# Side-chain replacements in a nanobody against molybdopterin oxidoreductase

The target was a molybdopterin oxidoreductase, or possibly one domain of it: MTVEKIVCVLCPMGCKIKYRVEDGKIVSVQGNRCPRGLSYLEDELKEPKRIVPTSVKVVNGELPLVSVKTNRPIPKRLIPKFMQLIKQVQAEAPVKVGDVILKNVLDTGVDVIATRTVKRVNSA

The starting binder was a nanobody of 115 residues: QLQLVESGGGLVQAGGSMRLSCAASRNIRNYEFGWHRQAPGKQRELVAKIQAGYPRYADSVKGRFTISRDNTKNTVYLQMNSLKVEDTAVYYCAADSTRYPEKYWGQGTQVTVSS

This is the structural model for those sequences.
Amino acid sequence: MTVEKIVCVLCPMGCKIKYRVEDGKIVSVQGNRCPRGLSYLEDELKEPKRIVPTSVKVVNGELPLVSVKTNRPIPKRLIPKFMQLIKQVQAEAPVKVGDVILKNVLDTGVDVIATRTVKRVNSA
Amino acid sequence: QLQLVESGGGLVQAGGSMRLSCAASRNIRNYEFGWHRQAPGKQRELVAKIQAGYPRYADSVKGRFTISRDNTKNTVYLQMNSLKVEDTAVYYCAADSTRYPEKYWGQGTQVTVSS
């Protein structure tokens, strides 16, 4: 339980908002002068998100790894879990740019897609 | 084709525990698994899923249910503790390919929780 602060920038008032979050919910708010301050806080606490580039192991490929990225940003709080999960994923060659490697990662609706092509080694 | 067979269901008293099993017909490494349930007159709902080694749960079962997988036995489990009458449903195992738009369902197993 930590009291946090932000400054609302939706109007010239610049309200300094003190708030506390428990279990992902705002449990107290002080300092906003209008409903827009609360909305601003809620939007700001919506999780920062990033597109995450990484590599995935390739089975039977000319290269042992393929570069991949999330096709949309995922919440930053999920990145450590995402990195742990993606280490366990393997892609069977061939892999083409744009191929889905892992779908709906961590229930985000976001897919991991290949950003390069890796041909199958010694394929018939 | 991946075939899924659920087992372990039955009758249990409220407050009791039960473990469901989902046996797969082949290697499960490239599949994500979920347990869904459907109570009479209700729509099927996701209860738990596991993506690789990371479980996620419906709010109604958090802290009471645990999903796990044993890749060496090609089996996925749902440990259900502190059972409530509202947990009464047919429970289905579902597998999604990690890469392709392929989804497989088991036939379901009945869980009945009596008060």

The site comprised a target helix bearing Lys81, Leu85 and Gln88, together with loop residues between Val89 and Asp107. The binder's CDR2 lay against the helix and the stretch from Lys103 to Asp107, while its CDR3 met target Glu92, Asp99 and Ile101 to Lys103. Numbering runs sequentially along each chain and follows no antibody scheme. All structures and outcomes described here were computed, not measured.

## Gln51→Glu

Against this target, Gln51→Glu in CDR2 was a probable impairment, and a large one. The glutamine had rested against target Leu85 and Val105 and hydrogen-bonded to the backbone of Lys103 and Leu106. The variant could not be placed reliably. Glutamate has a similar shape but lacks the amide donor, which suggested that donating hydrogen bonds mattered here.

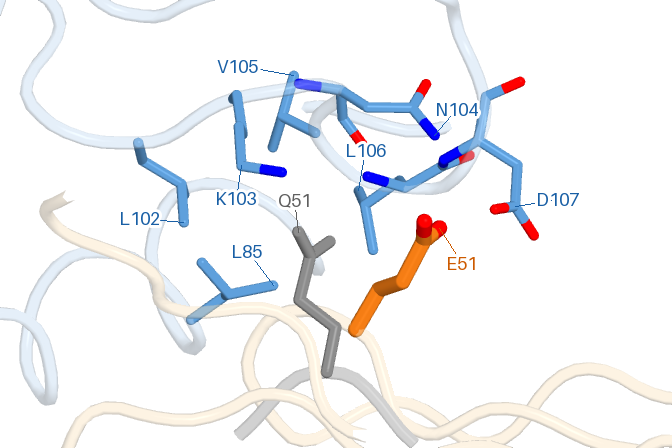
Gln51→Glu laid onto the earlier pose, with the old side chain gray, the new one orange and target residues, including Leu85, Lys103 and Leu106, blue. The close-ups each come from a single predicted structure, whose polar contacts are dashed; some don't hold up in repeat predictions, and the text doesn't count them.

## Gln51→Tyr

After Gln51→Tyr, the binder showed a predicted loss in affinity relative to the starting design. Again no dependable pose emerged. A rigid aromatic ring probably could not reproduce the amide's bonds to the target backbone.

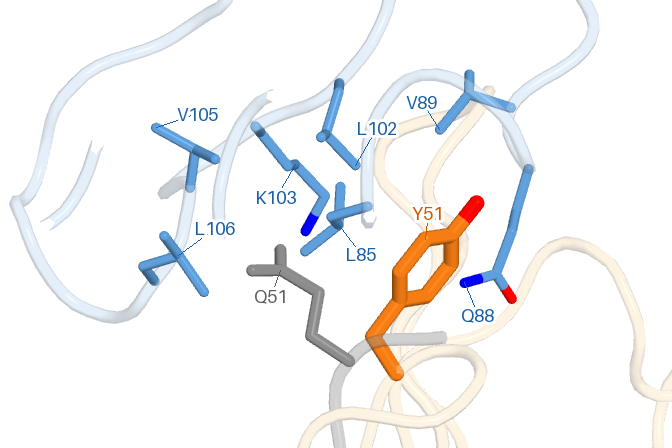
Gln51→Tyr laid onto the earlier pose, near target Leu85, Lys103 and Leu106.

## Tyr54→Trp

The binder with Tyr54→Trp in CDR2 was predicted to outbind the starting design. Tyrosine had lain against target Lys81, Gln84 and Leu85. Tryptophan gave up Gln84 but reached Leu106 and Asp107, so its larger ring appeared to span helix and loop. Elsewhere, the backbone of binder Ser97 gained a hydrogen bond to target Lys103, and binder Arg56 lost contact with target Leu106. The replacement was carried forward.

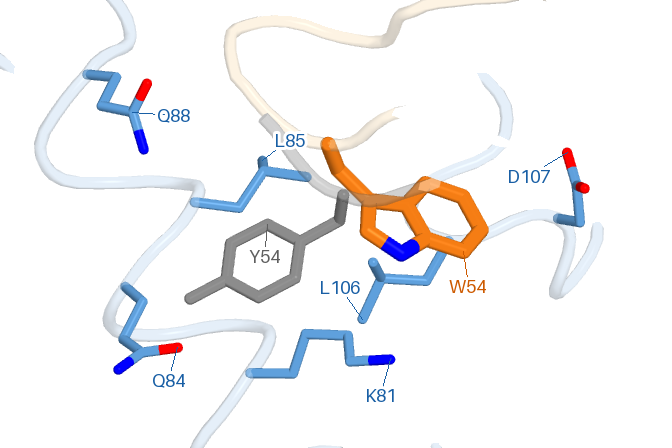
Tyr54→Trp with target Lys81, Gln84, Leu85, Leu106 and Asp107.

## Gln51→Leu

In the Gln51→Leu variant, modelled affinity decreased sharply relative to the best design so far. In that design the glutamine touched target Leu85 and Leu102 and bonded to the backbone of Lys103, Asn104 and Leu106. Leucine gave no trustworthy pose, implying that hydrophobic bulk could not substitute for those bonds.

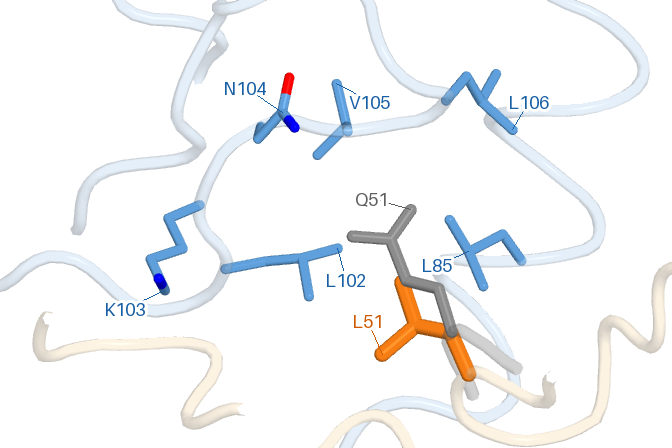
Gln51→Leu with target Leu85 and Leu102 to Leu106.

## Gln51→Arg

Gln51→Arg was predicted to be a severe impairment, and the variant's position on the target was uncertain. Arginine can donate hydrogen bonds, but it is longer than glutamine and charged, and presumably could not present its donors to the same backbone groups.

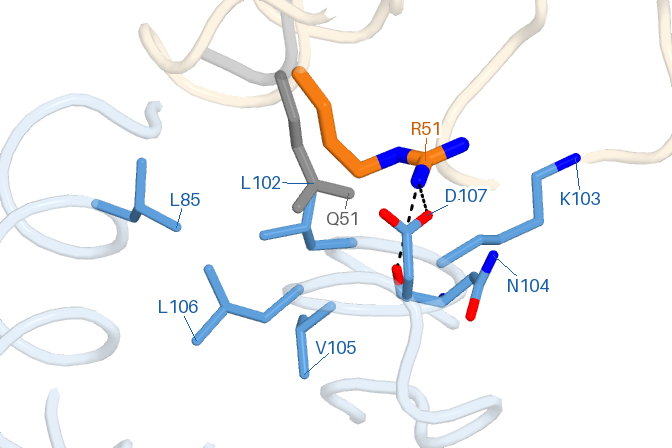
Gln51→Arg with target Leu85 and Leu102 to Asp107.

## Gly53→Ser

After Gly53→Ser in CDR2, the binder showed a computed gain in affinity over the best design so far. Glycine had bonded to target Gln88 through its backbone alone. Serine kept that bond and added one from its hydroxyl, the likely source of the gain. The salt bridge from binder Asp96 to target Lys103, seen in the starting design, also reappeared, while binder Gln51 lost contact with target Leu102. Ser53 was retained alongside Trp54.

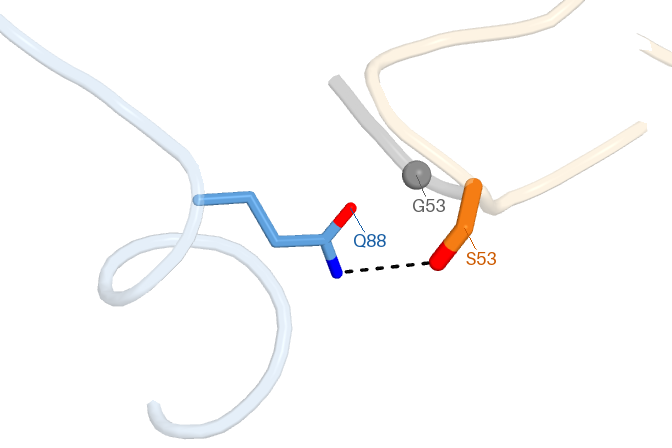
Gly53→Ser beside target Gln88.

## Ala52→Leu

The binder with Ala52→Leu in CDR2 was expected to outbind the best design so far. Alanine had reached only target Gln88 in that design, whereas leucine also met Leu85, Val89 and Leu102. Covering this hydrophobic patch apparently outweighed the loss of a hydrogen bond from binder Arg99 to the backbone of target Pro94. Leu52 was carried forward with Ser53 and Trp54.

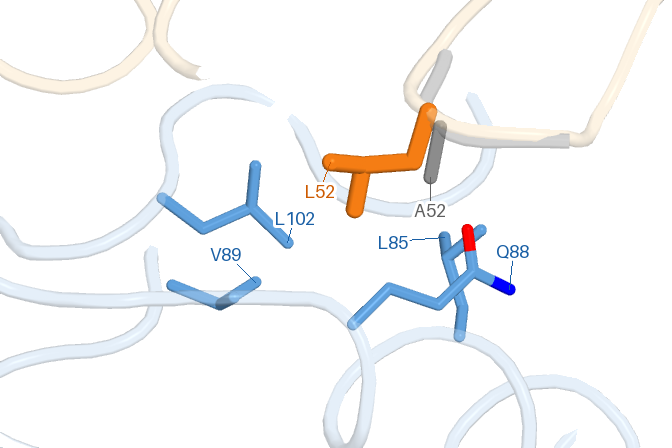
Ala52→Leu with target Leu85, Gln88, Val89 and Leu102.

## Ser53→Glu

In the Ser53→Glu variant, predicted affinity decreased relative to the best design so far. Glutamate kept the backbone bond to target Gln88 and leaned against that residue, but the side-chain hydrogen bond disappeared. It was probably too long to stand in for the hydroxyl.

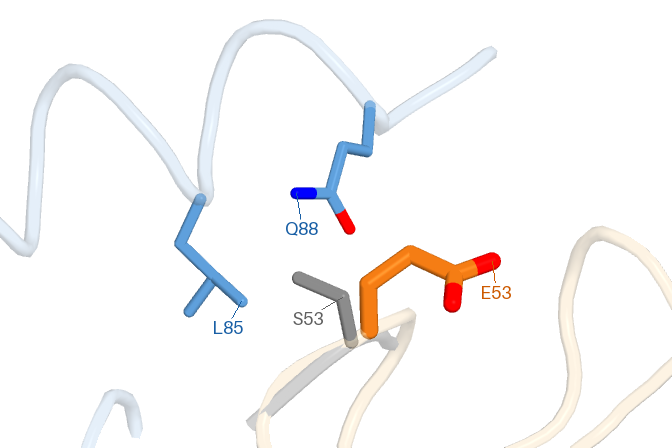
Ser53→Glu with target Leu85 and Gln88.

## Gln51→Ala

Gln51→Ala was modelled as a large impairment. Alanine only grazed target Leu85, forfeiting the contacts with Leu102 and Val105 and the bonds to the loop backbone. Neighbouring binder Leu52 also lost touch with target Gln88 and Leu102. Because even a small residue fared badly, crowding alone seemed unlikely to explain the results at this position; the common feature was loss of the amide.

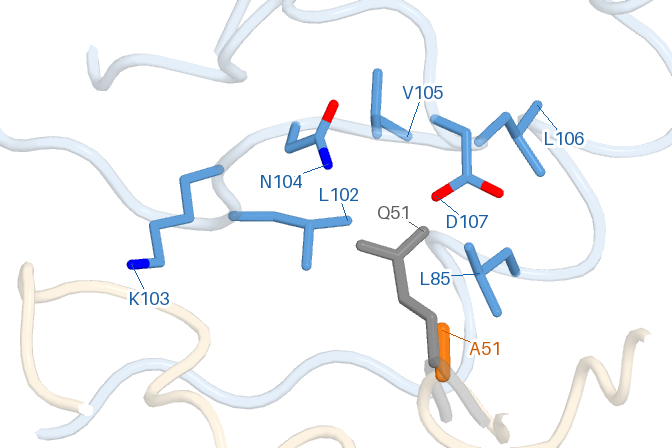
Gln51→Ala with target Leu85 and Leu102 to Asp107.

## Ser53→Arg

After Ser53→Arg, the binder showed a predicted loss in affinity relative to the best design so far. Like glutamate, arginine kept the backbone bond and lay against target Gln88 without a side-chain hydrogen bond. Binder Leu52 also lost target Leu102. Losses with both charges pointed to length, rather than the sign of the charge, as the difficulty.

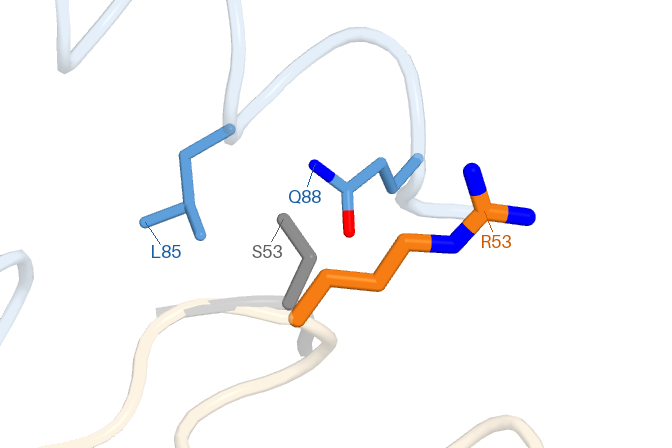
Ser53→Arg with target Leu85 and Gln88.

## Ser53→Asp

The binder with Ser53→Asp was predicted to match the best design so far. Aspartate touched target Gln88, hydrogen-bonded to it and formed a salt bridge with Lys81. These contacts may have offset the loss of the backbone bond to Gln88 and of binder Leu52's contact with target Leu102. Short polar side chains thus seemed to suit the position, and serine was kept.

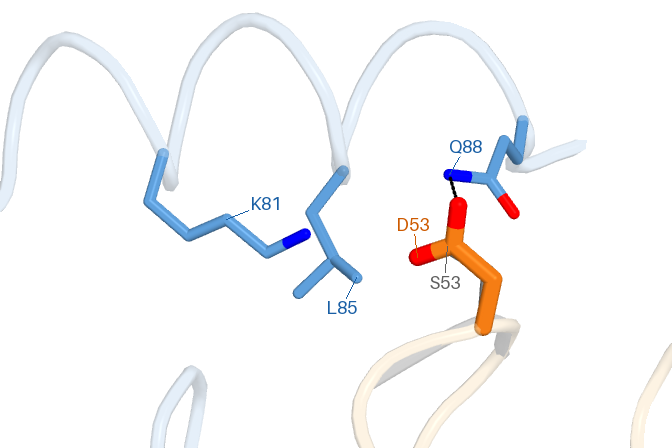
Ser53→Asp with target Lys81, Leu85 and Gln88.

## Pro101→Ser

With Pro101→Ser in CDR3, computed affinity stayed level with the best design so far. Both residues merely brushed target Lys103, so there was apparently little to gain or lose. Proline remained.

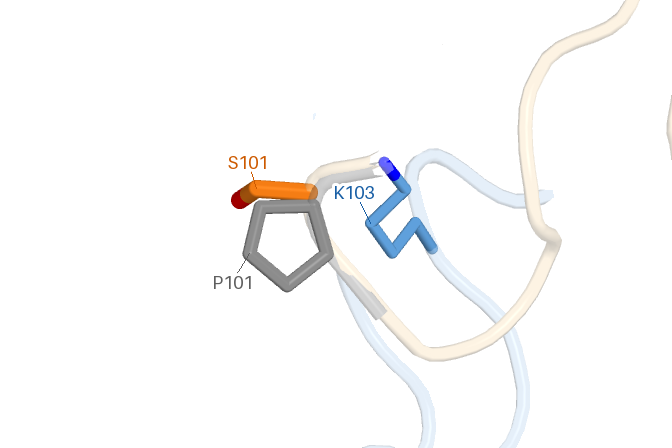
Pro101→Ser near target Lys103.

## Trp54→Leu

Trp54→Leu was a probable impairment of considerable size. In the best design so far, tryptophan contacted target Lys81, Leu106 and Asp107, whereas leucine reached only Leu85. Binder Leu52 also lost target Leu102, and new packing of binder Lys49 against target Asp107 did not compensate. The position appeared to need a broad ring, beyond simple hydrophobicity.

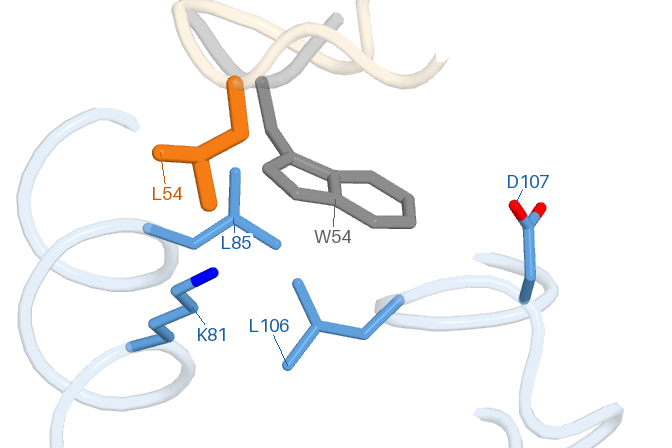
Trp54→Leu with target Lys81, Leu85, Leu106 and Asp107.

## Arg29→Leu

After Arg29→Leu in CDR1, the binder showed parity in predicted affinity with the best design so far. Either side chain rested against target Gln90, suggesting that this contact did not depend on charge. The replacement was not adopted.

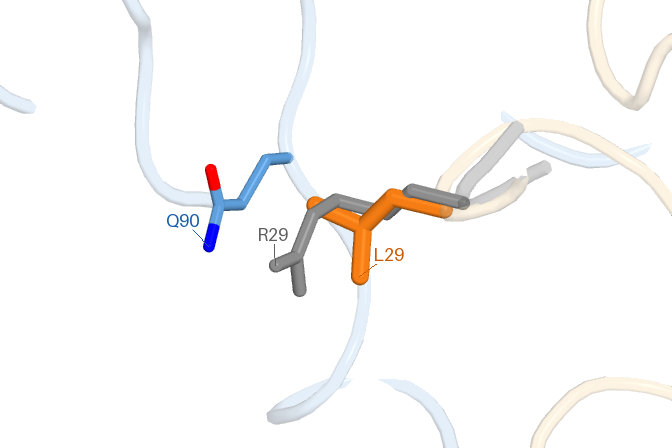
Arg29→Leu beside target Gln90.

## Tyr100→Arg

The binder with Tyr100→Arg in CDR3 was predicted to underperform the best design so far. The residue's backbone bond to target Lys103 survived, but adjacent binder Arg99 lost its salt bridge with target Asp99 and its bond to the backbone of Glu92. The tyrosine may have helped to position Arg99, or a second positive charge may have displaced it.

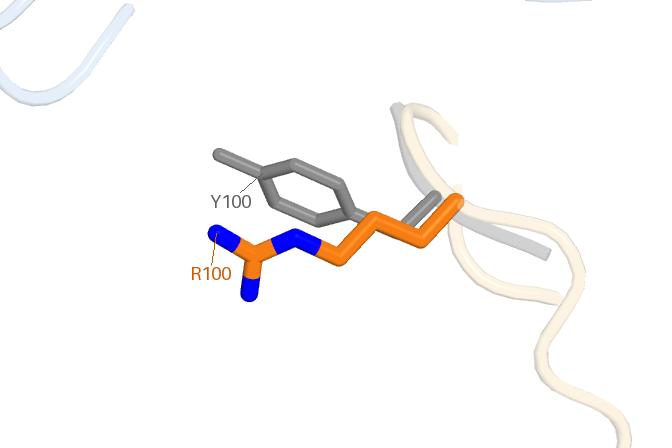
Tyr100→Arg, with no target residue close enough to be drawn.

## Pro101→Ala

In the Pro101→Ala variant, modelled affinity matched the best design so far. Alanine, like proline and serine, made only glancing contact with target Lys103. The proline ring seemed dispensable, but it was left in place.

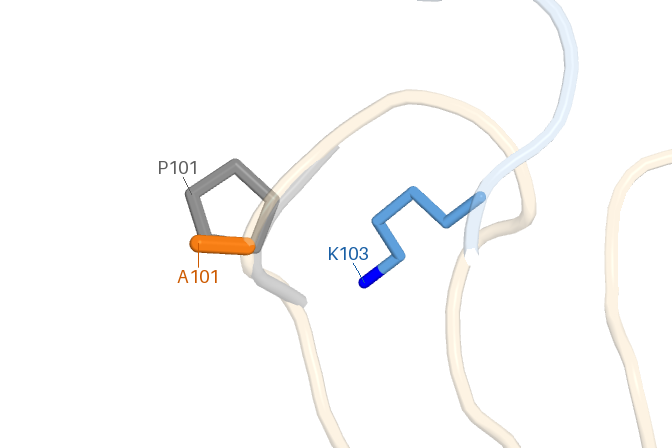
Pro101→Ala near target Lys103.

## Leu52→Tyr

Leu52→Tyr was predicted to make little difference. Tyrosine covered the same target residues, Leu85, Gln88, Val89 and Leu102, and binder Asn30 gained a hydrogen bond to the backbone of target Gln90 without evident benefit. Leucine was probably already large enough for the patch, and it was kept.

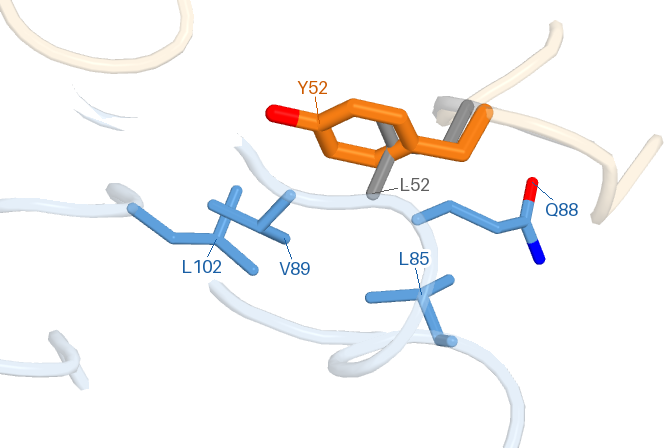
Leu52→Tyr with target Leu85, Gln88, Val89 and Leu102.

## Asp96→Ala

After Asp96→Ala in CDR3, computed affinity was on a par with the best design so far. The salt bridge with target Lys103 vanished, and alanine made no lasting contact of its own. The bridge may have contributed little, as is common when pairing charges only just repays their loss of water. Aspartate remained.

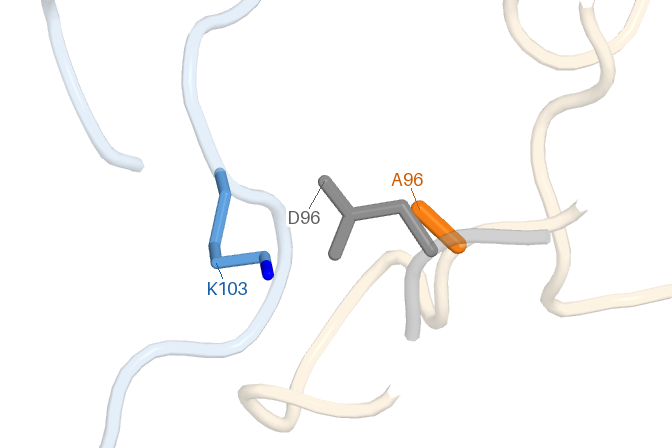
Asp96→Ala near target Lys103.

## Thr98→Ile

The binder with Thr98→Ile in CDR3 was predicted to outbind the best design so far. Isoleucine preserved threonine's contact with target Leu102 and its backbone-to-backbone bond with Lys103, and additionally reached Val89. Similarly branched but larger and nonpolar, it probably covered more of the hydrophobic patch. A close approach of like charges, binder Glu32 and target Asp107, also disappeared, although the same had happened in trials that brought no gain. The replacement was kept.

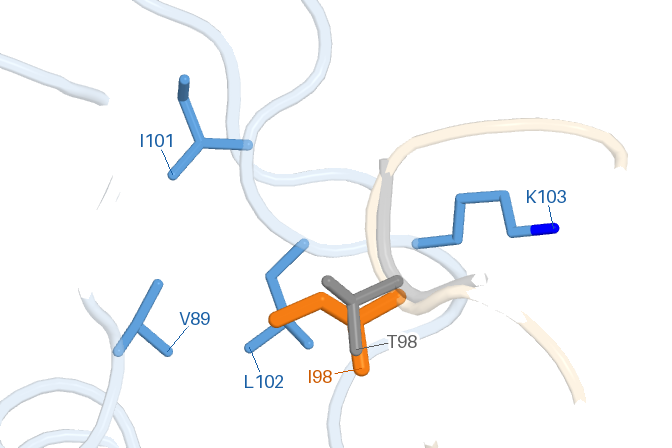
Thr98→Ile with target Val89, Ile101, Leu102 and Lys103.

## Ala52→Leu/Gly53→Ser/Tyr54→Trp/Thr98→Ile

The best design overall combined these four replacements. It was predicted to bind far better than the starting design, and its interface was modelled with confidence.

Its sequence was: QLQLVESGGGLVQAGGSMRLSCAASRNIRNYEFGWHRQAPGKQRELVAKIQLSWPRYADSVKGRFTISRDNTKNTVYLQMNSLKVEDTAVYYCAADSIRYPEKYWGQGTQVTVSS

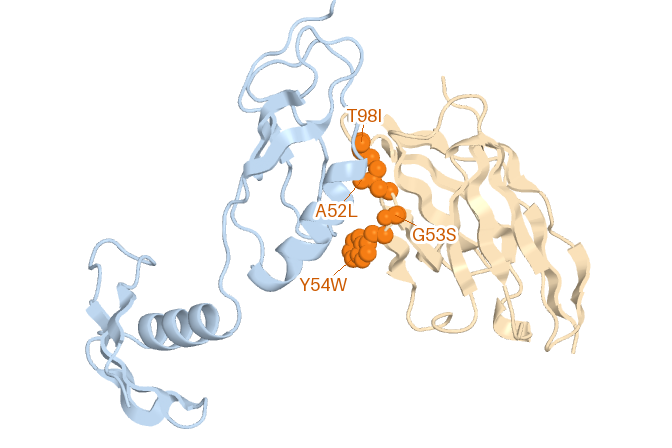
The whole complex, with the target pale blue, the binder pale orange and the side chains of Ala52→Leu/Gly53→Ser/Tyr54→Trp/Thr98→Ile as orange spheres.

Taken together, the predictions favored an interface centred on binder positions 51 to 54. They called for glutamine at 51 to bond with the target's loop backbone, leucine or tyrosine at 52 to cover the hydrophobic patch, serine or aspartate at 53 to bond with target Gln88, and tryptophan at 54 to span helix and loop. In CDR3 they favored isoleucine at 98, against target Val89 and Leu102, and tyrosine over arginine at 100. Binder Lys49 and Arg56 formed salt bridges with target Asp107, as did binder Arg99 with target Asp99, although none of the three was varied.

Binder positions 29, 96 and 101 tolerated the replacements tried. The predictions disfavored long charged side chains at 53 and, most strongly, leucine at 54 and the loss of glutamine at 51.